User: The target is the phosphocarrier protein HPr from an Actinomycetota bacterium.

Target sequence: MIRKEVTIRVAEGLHARPAAEFVRLCAESGVEVLVRKSDGKSASGSSILGVLTLGLRKGDVVVIEAPDSAEALVDALVSLIG

Starting antibody Fv, numbered sequentially along each chain: VH: QVQLQQSRAELARPGASVKMSCKASGYTYTYFIIQWVKQRPGQALEWIGYIDVDDGDTKNNQKFKDKATLTADKSSSTAYMQLSSLTSDDSAVYYCARNVDLKRYWGQGTTLTVSS VL: DIVLTQSPAILSVTPGDSVSLSCRASQSVHAILHWYQQRSHESPRLLITYAKLRPSGIPSRFSGNGSGTDFTLNINSVETEDFGMYFCQQNYDSTYTFGGGTKLEIK

Folding the sequences together gives this model.
């Protein structure tokens, strides 16, 4: 299990276009990716409703969790929002 | 285990429409994207568009915006592509594809022949 | 749209040669670039994903490198089964562009 912490730096936060792109990359991969807030709430990275419901804004810190084989995907996701 | 079964070869006349299918099987996820790709004989792969089977989100290559319509039935894990106003340029093999655990799985292809 | 340019268009080699195939993107795709093999009359086969990850079942003679705009697929010691077409593909910006391909043929 790989876990990477990222501070969200995109202006929109994880909403609108950034959220849609994040979800697309996760869903395309076929890997279960989990997005975890600092308060312990989490959502599937492949669920647009789940991601939007987390309410993540610029400056929030999240942990992206995935199987070890998906490190390249996680790095791309971090680059997208960090 | 993971399979994409595409519908049978189609023979159509110019100006008609056809609707082909791609049924996914395997028990891994409720969240997945189906890609559609065109290949004319001896030519490169050409991306048509994708559909997210979970939420119905789609995007088409601009070239195919008015040509291809992508839909899905989540309950049967089946994606559909309708091609309209057919011309001879639409004669090709059409593939669907998806990923599971970073591995890409392709359907066997559906051959469309458009002839007068 | 992000354009992917593959070179060379044709690569003629003898089995046992080692080769490098190039894919250049018109804009950065970070590491979100994938390589496919297509033998005659077959569906495409994923060889390398996310620039350098080799899926299980892909022989170790295939490797990938690059990030941003310049990417390479390497085949160490080409085997007779490796002849065919090779395509790169990106899905960084949701347009899912394919390159034009490199034909690997026997010299």

Model: All structures and binding changes here are computed predictions, with no measurement to confirm them.

User: What does VH L102V do?

Model: Predicted binding is sharply reduced. In CDR-H3, Leu102 packs against target Ser29, Val31 and Ala70 and forms a backbone hydrogen bond with Ser29. The valine variant has no reliable pose; the shorter side chain may not reach that patch.

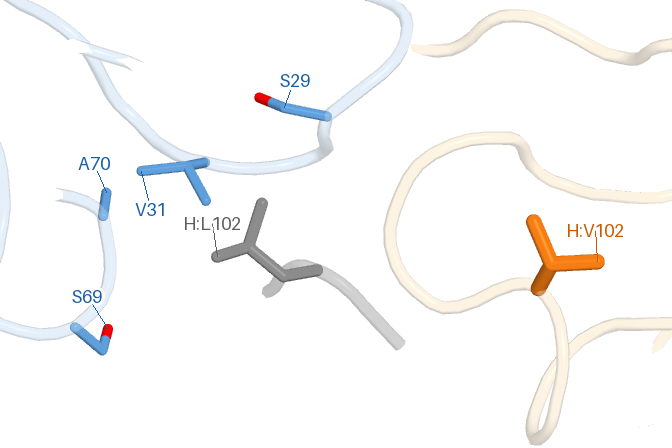
VH L102V overlaid on the earlier pose near target Ser29, Val31 and Ala70, with the old side chain gray, the new orange and target residues blue. Here and below, any dashes link polar atoms that lie close in one sampled model; some don't hold up in repeat predictions, and the text doesn't count them.

User: And VH Y31N with I33L?

Model: The modelled interface deteriorates badly. In CDR-H1, Tyr31 rests on target Ser46 and Ser47, and Ile33 on Arg24, Ala27 and Glu28. The variant cannot be placed confidently, and either replacement could be responsible.

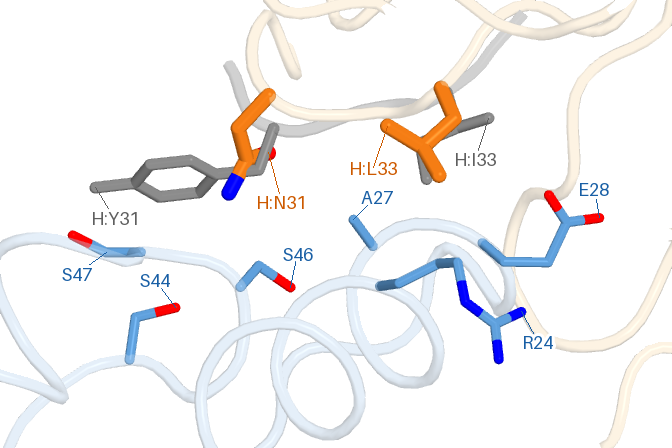
VH Y31N and I33L overlaid on the earlier pose near target Arg24, Ala27, Glu28 and Ser46.

User: What about VH Y29F?

Model: It is predicted to weaken binding greatly. Tyr29 in CDR-H1 lies against target loop residues Gly30 and Glu32. Phenylalanine lacks only the hydroxyl, yet no dependable pose emerges, which the contacts do not explain.

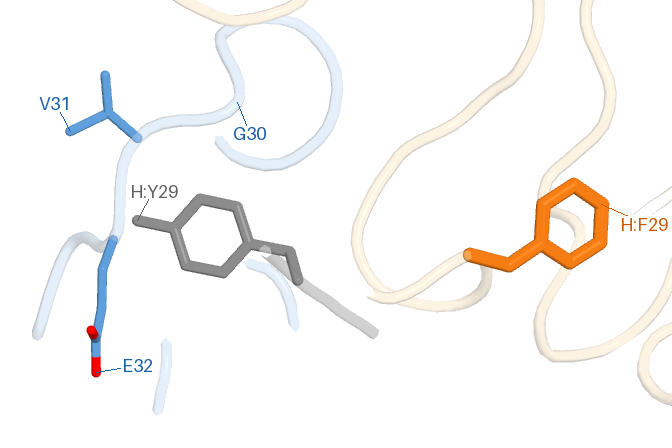
VH Y29F overlaid on the earlier pose near target Gly30 and Glu32.

User: How does VL I32F fare?

Model: Predicted affinity rises, making this the current lead. Like isoleucine, Phe32 in CDR-L1 packs on target helix residues Leu25 and Ala76. VL Leu53 now meets target Ala72, and VL Tyr92 meets Leu80, suggesting that the larger ring seats the light chain better on this hydrophobic surface.

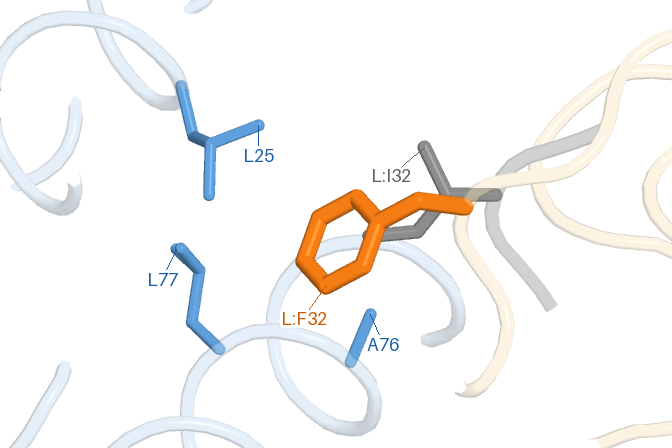
VL I32F beside target Leu25, Ala76 and Leu77.

User: What if VL S94G is added?

Model: The design underperforms in silico. Ser94 in CDR-L3 packs on target Arg24, which glycine hardly reaches. VL Tyr96 also loses its packing on Arg24, and VL Tyr92 on Leu80, so glycine may loosen the loop.

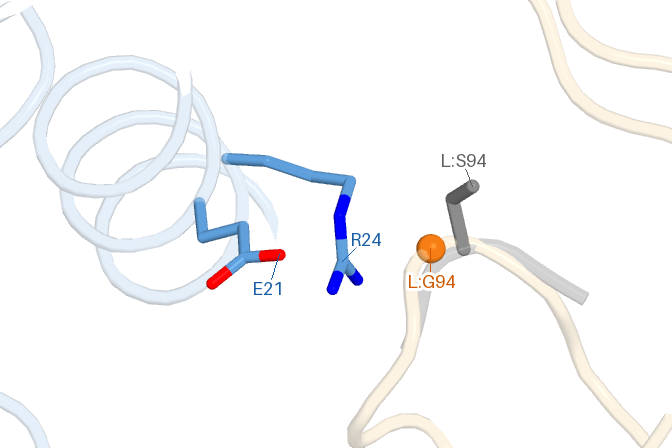
VL S94G beside target Glu21 and Arg24.

User: And VH Q35K with VL Y50F?

Model: Predicted affinity falls steeply. VH Gln35 hydrogen-bonds to target Glu28, while lysine packs against it and forms a salt bridge. In CDR-L2, Phe50 keeps tyrosine's contacts with target Ala72 and Leu73 and adds Ala76. These apparent gains leave the decline unexplained.

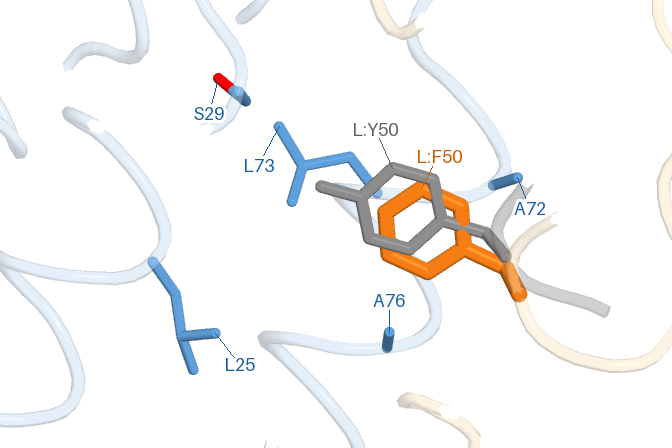
VL Y50F beside target Ala72, Leu73 and Ala76.

User: What comes of VH V100I with VL S94E?

Model: The modelled interface improves, and both replacements enter the current lead. VL Glu94 keeps serine's packing on target Arg24 and adds a salt bridge. VH Ile100 only grazes the target, as valine does. Charge pairing is the likelier cause, though this design does not isolate it.

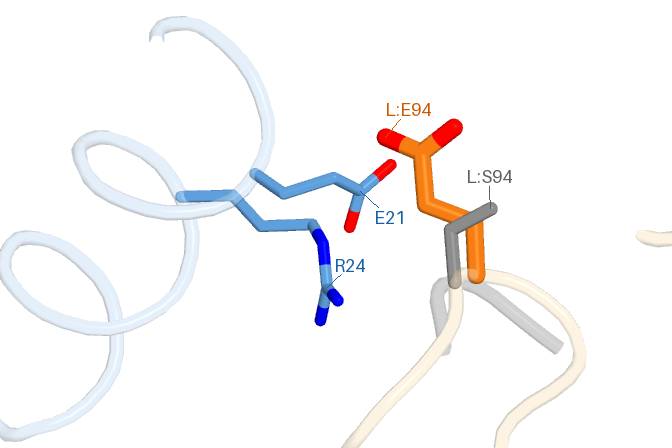
VL S94E beside target Glu21 and Arg24.

User: How about VH N99L?

Model: Predicted binding is strongly reduced, with no trustworthy pose. Asn99 in CDR-H3 hydrogen-bonds to the backbone of target Glu28 and packs on Ser29. Leucine's side chain cannot make that bond, which probably matters here.

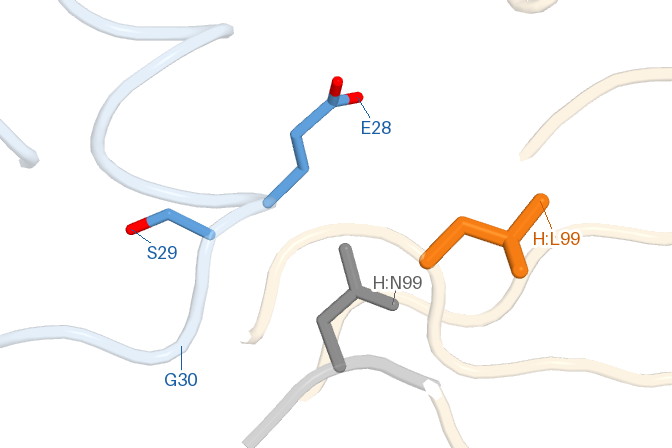
VH N99L overlaid on the earlier pose near target Glu28 and Ser29.

User: And VH I100T with L102E?

Model: This pair underperforms severely in silico and cannot be placed reliably. Ile100 is peripheral, but Leu102 sits against target Val31, Ala70 and Leu73. A charge on that nonpolar patch is plausibly costly, although threonine may contribute.

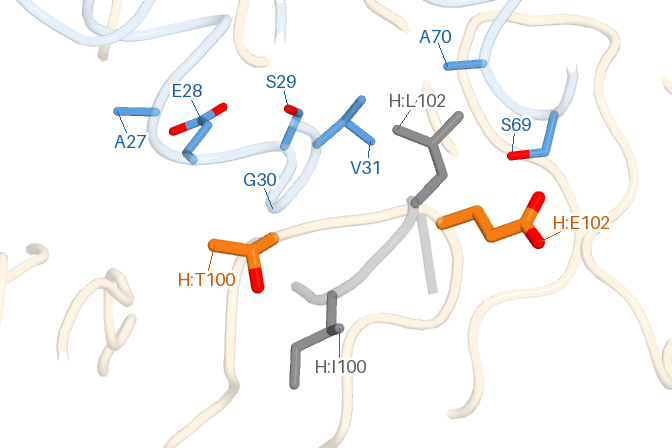
VH I100T and L102E overlaid on the earlier pose near target Ser29, Gly30, Val31 and Ala70.

User: What happens with VL Y50V and Y96S?

Model: Predicted affinity drops sharply, and the pose is uncertain. Tyr50 covers target Ala72 and Leu73, while Tyr96 in CDR-L3 packs on and hydrogen-bonds to Arg24 and Glu28. Losing either ring could remove important support.

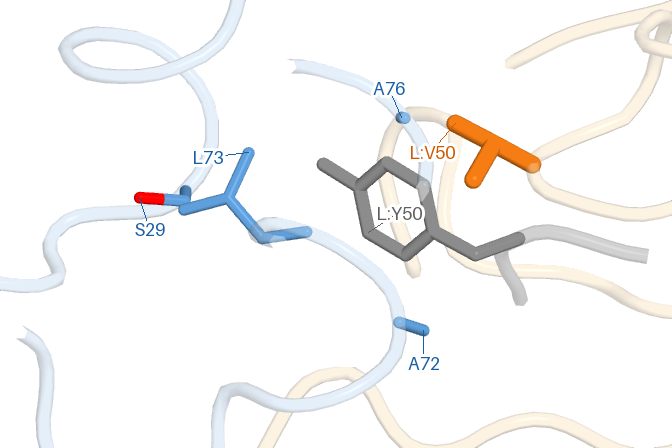
VL Y50V beside target Ala72, Leu73 and Ala76.

User: And VL Y50I with N91G?

Model: The modelled interface deteriorates greatly, leaving no credible pose. Isoleucine replaces the ring over target Ala72 and Leu73. Asn91 in CDR-L3 bonds to target Arg24 through its backbone and to Glu28 through its side chain, which glycine lacks. The two effects cannot be separated.

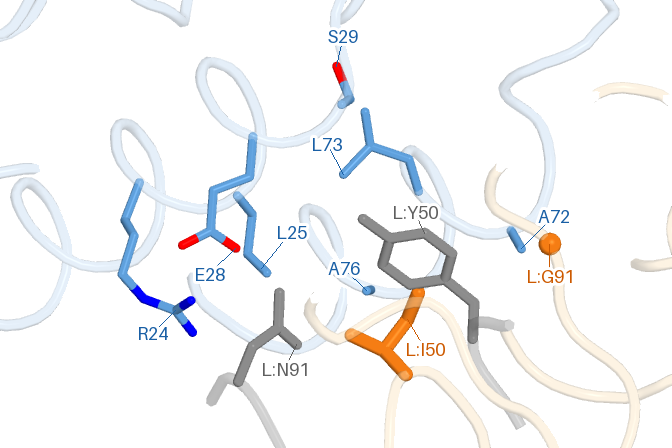
VL Y50I and N91G beside target Arg24, Glu28, Ala72 and Leu73.

User: What about VH I100L with VL F32M?

Model: Together they are predicted to weaken binding substantially, and the placement is unreliable. VH Ile100 scarcely meets the target, whereas VL Phe32 now spans target Leu25, Ala76, Leu77 and Leu80. Flexible methionine may fill that surface less well, though its effect is not isolated.

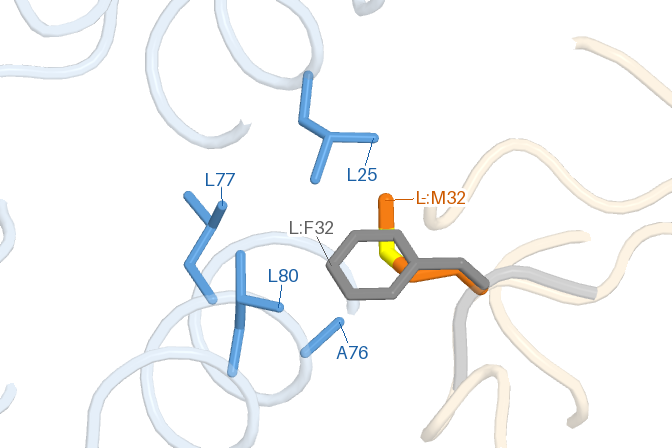
VL F32M overlaid on the earlier pose near target Leu25, Ala76, Leu77 and Leu80.

User: How do VH Y29K and Y31H fare?

Model: The design outperforms in silico and becomes the current lead. His31 keeps tyrosine's packing on target Ser46, hydrogen-bonds to its backbone and also reaches Ala27. Lys29 only brushes target Gly30 and Glu32, where tyrosine packs, and VH Leu102 loses its backbone bond with target Ser29. Histidine's gains may outweigh these losses, but the credit belongs to the pair.

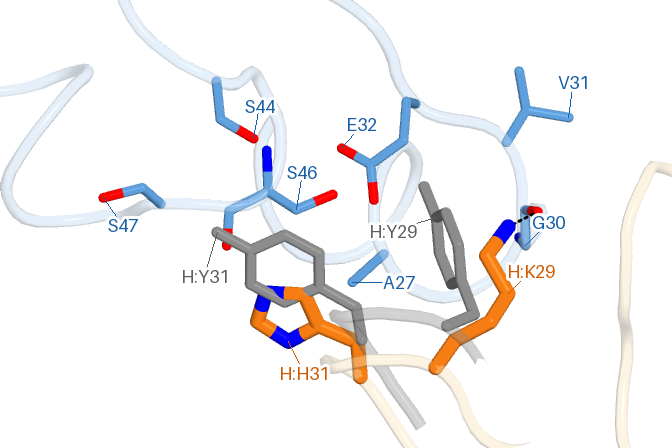
VH Y29K and Y31H beside target Ala27, Gly30, Glu32 and Ser46.

User: And VH I100Q with VL H30S?

Model: Predicted binding is reduced. VL His30 in CDR-L1 hydrogen-bonds to the backbone and side chain of target Ser79, which serine hardly reaches. VH position 100 stays marginal, so the lost bonds are the likelier cause, despite new packing of VH Leu102 on target Ser69.

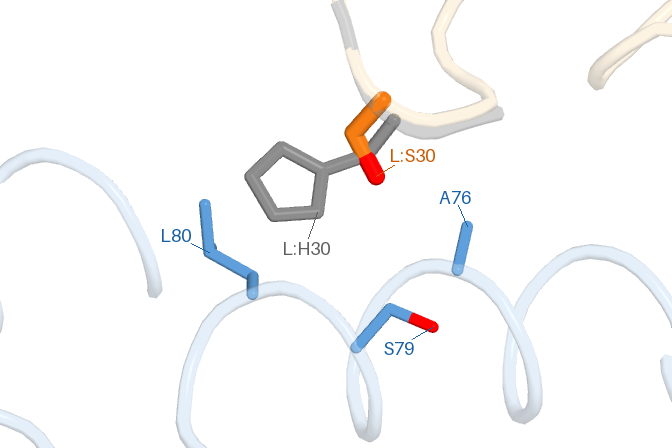
VL H30S beside target Ala76, Ser79 and Leu80.

User: What does VH N99S with VL Y50F do?

Model: Predicted affinity falls markedly. VH Ser99 packs on target Ser29 but lacks asparagine's bond to the Glu28 backbone. VL Phe50 again adds target Ala76, yet VL Ala31, Phe32 and Lys52 lose packing on Ala76, Leu77 and Ala72, respectively. VH Leu102 regains contact with target Leu73 and its Ser29 bond, apparently without compensating. Either replacement could be at fault.

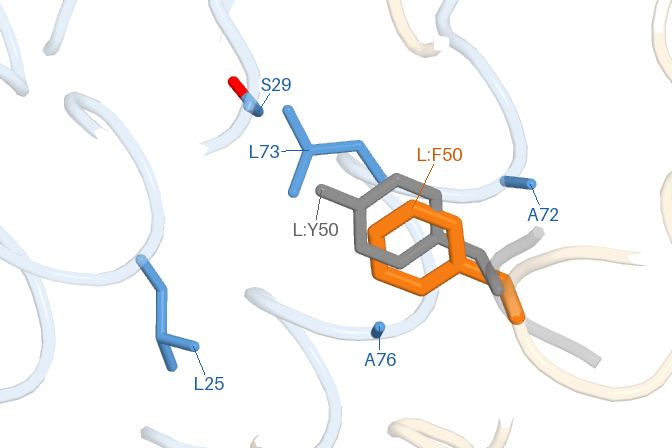
VL Y50F beside target Ala72, Leu73 and Ala76.

User: And VH I100K with VL Y50H?

Model: Predicted binding is essentially unchanged, so the current lead stays. VL His50 packs on target Ala72 and Leu73 as tyrosine does, suggesting that another polar ring can serve. VH Lys100 remains at the fringe near target Gly30, and VH Leu102 recovers its backbone bond with Ser29.

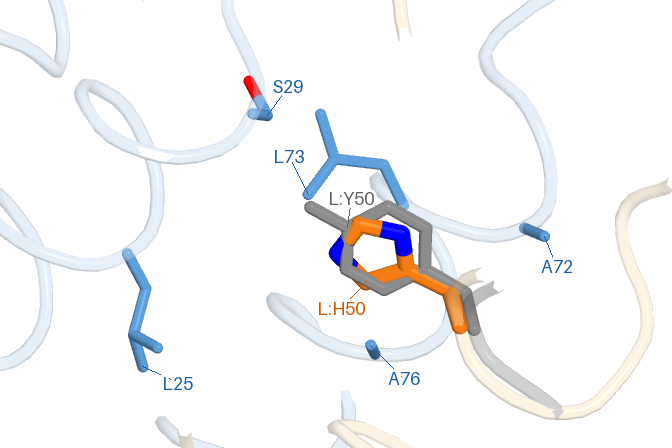
VL Y50H beside target Ala72, Leu73 and Ala76.

User: How about VL Y92F?

Model: Predicted affinity holds about level, and the replacement is not kept. Either residue at this CDR-L3 position packs on target Leu80 and bonds to Arg24 through its own backbone, so the hydroxyl seems dispensable. VH Thr30 gains contact with target Gly30, to no evident benefit.

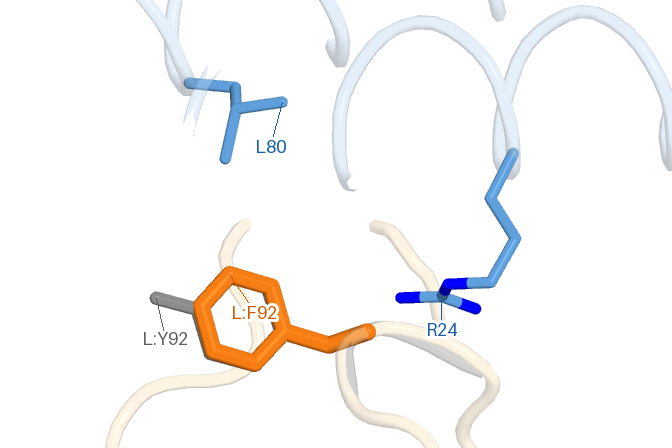
VL Y92F beside target Arg24 and Leu80.

User: And VL D93N with E94Q?

Model: The modelled interface deteriorates considerably. Position 93 only skims target Arg24 with either residue. Gln94 still packs on Arg24 and hydrogen-bonds to target Glu21, but the salt bridge is gone. Removing both negative charges near the arginine probably outweighs that new bond and the added packing of VL Asn91 on target Glu28.

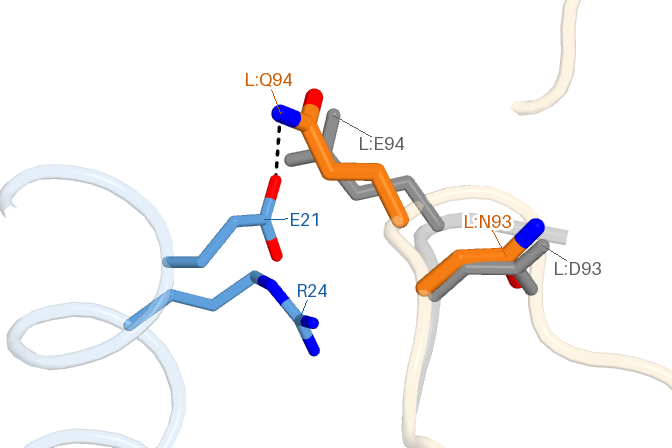
VL D93N and E94Q beside target Glu21 and Arg24.

User: Which design is best overall, and what does this target want?

Model: The best carries VH Y29K, Y31H and V100I with VL I32F and S94E. It has a confidently modelled interface and far outperforms the start in silico.

Final sequence: VH: QVQLQQSRAELARPGASVKMSCKASGYTKTHFIIQWVKQRPGQALEWIGYIDVDDGDTKNNQKFKDKATLTADKSSSTAYMQLSSLTSDDSAVYYCARNIDLKRYWGQGTTLTVSS VL: DIVLTQSPAILSVTPGDSVSLSCRASQSVHAFLHWYQQRSHESPRLLITYAKLRPSGIPSRFSGNGSGTDFTLNINSVETEDFGMYFCQQNYDETYTFGGGTKLEIK

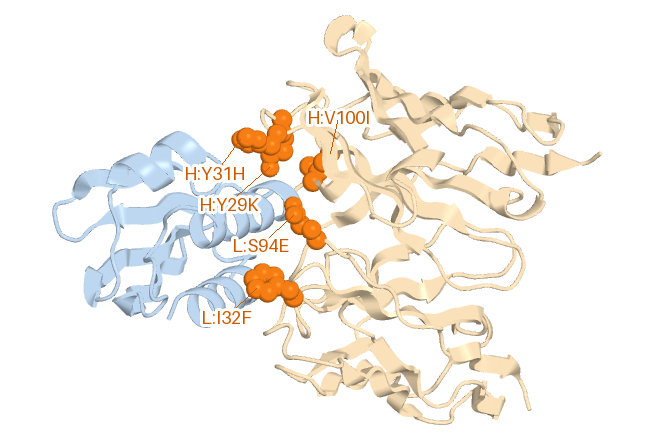
The final complex, with the target pale blue, the binder pale orange and side chains that differ from the start as orange spheres.

The predictions favor hydrophobic cover on the target's helices: phenylalanine at VL 32 over Leu25, Ala76, Leu77 and Leu80, tyrosine or phenylalanine at VL 92 against Leu80, and tyrosine or histidine at VL 50 over Ala72 and Leu73. VH 102 favors leucine against target Val31 and Ala70.

They also favor polar partners nearby: VL Glu94 for target Arg24, VL Asn91 and Tyr96 for Arg24 and Glu28, VH Asn99 for the Glu28 backbone, VH His31 for Ser46, and VL His30 for Ser79. VH 100 contributes little direct contact.

They disfavor valine at VH 102, leucine at VH 99, phenylalanine at VH 29 and glycine at VL 94. On the weaker evidence of paired replacements, they also argue against neutralizing the acids near target Arg24, putting a charge at VH 102, or giving up the rings at VL 30, 32, 50 and 96.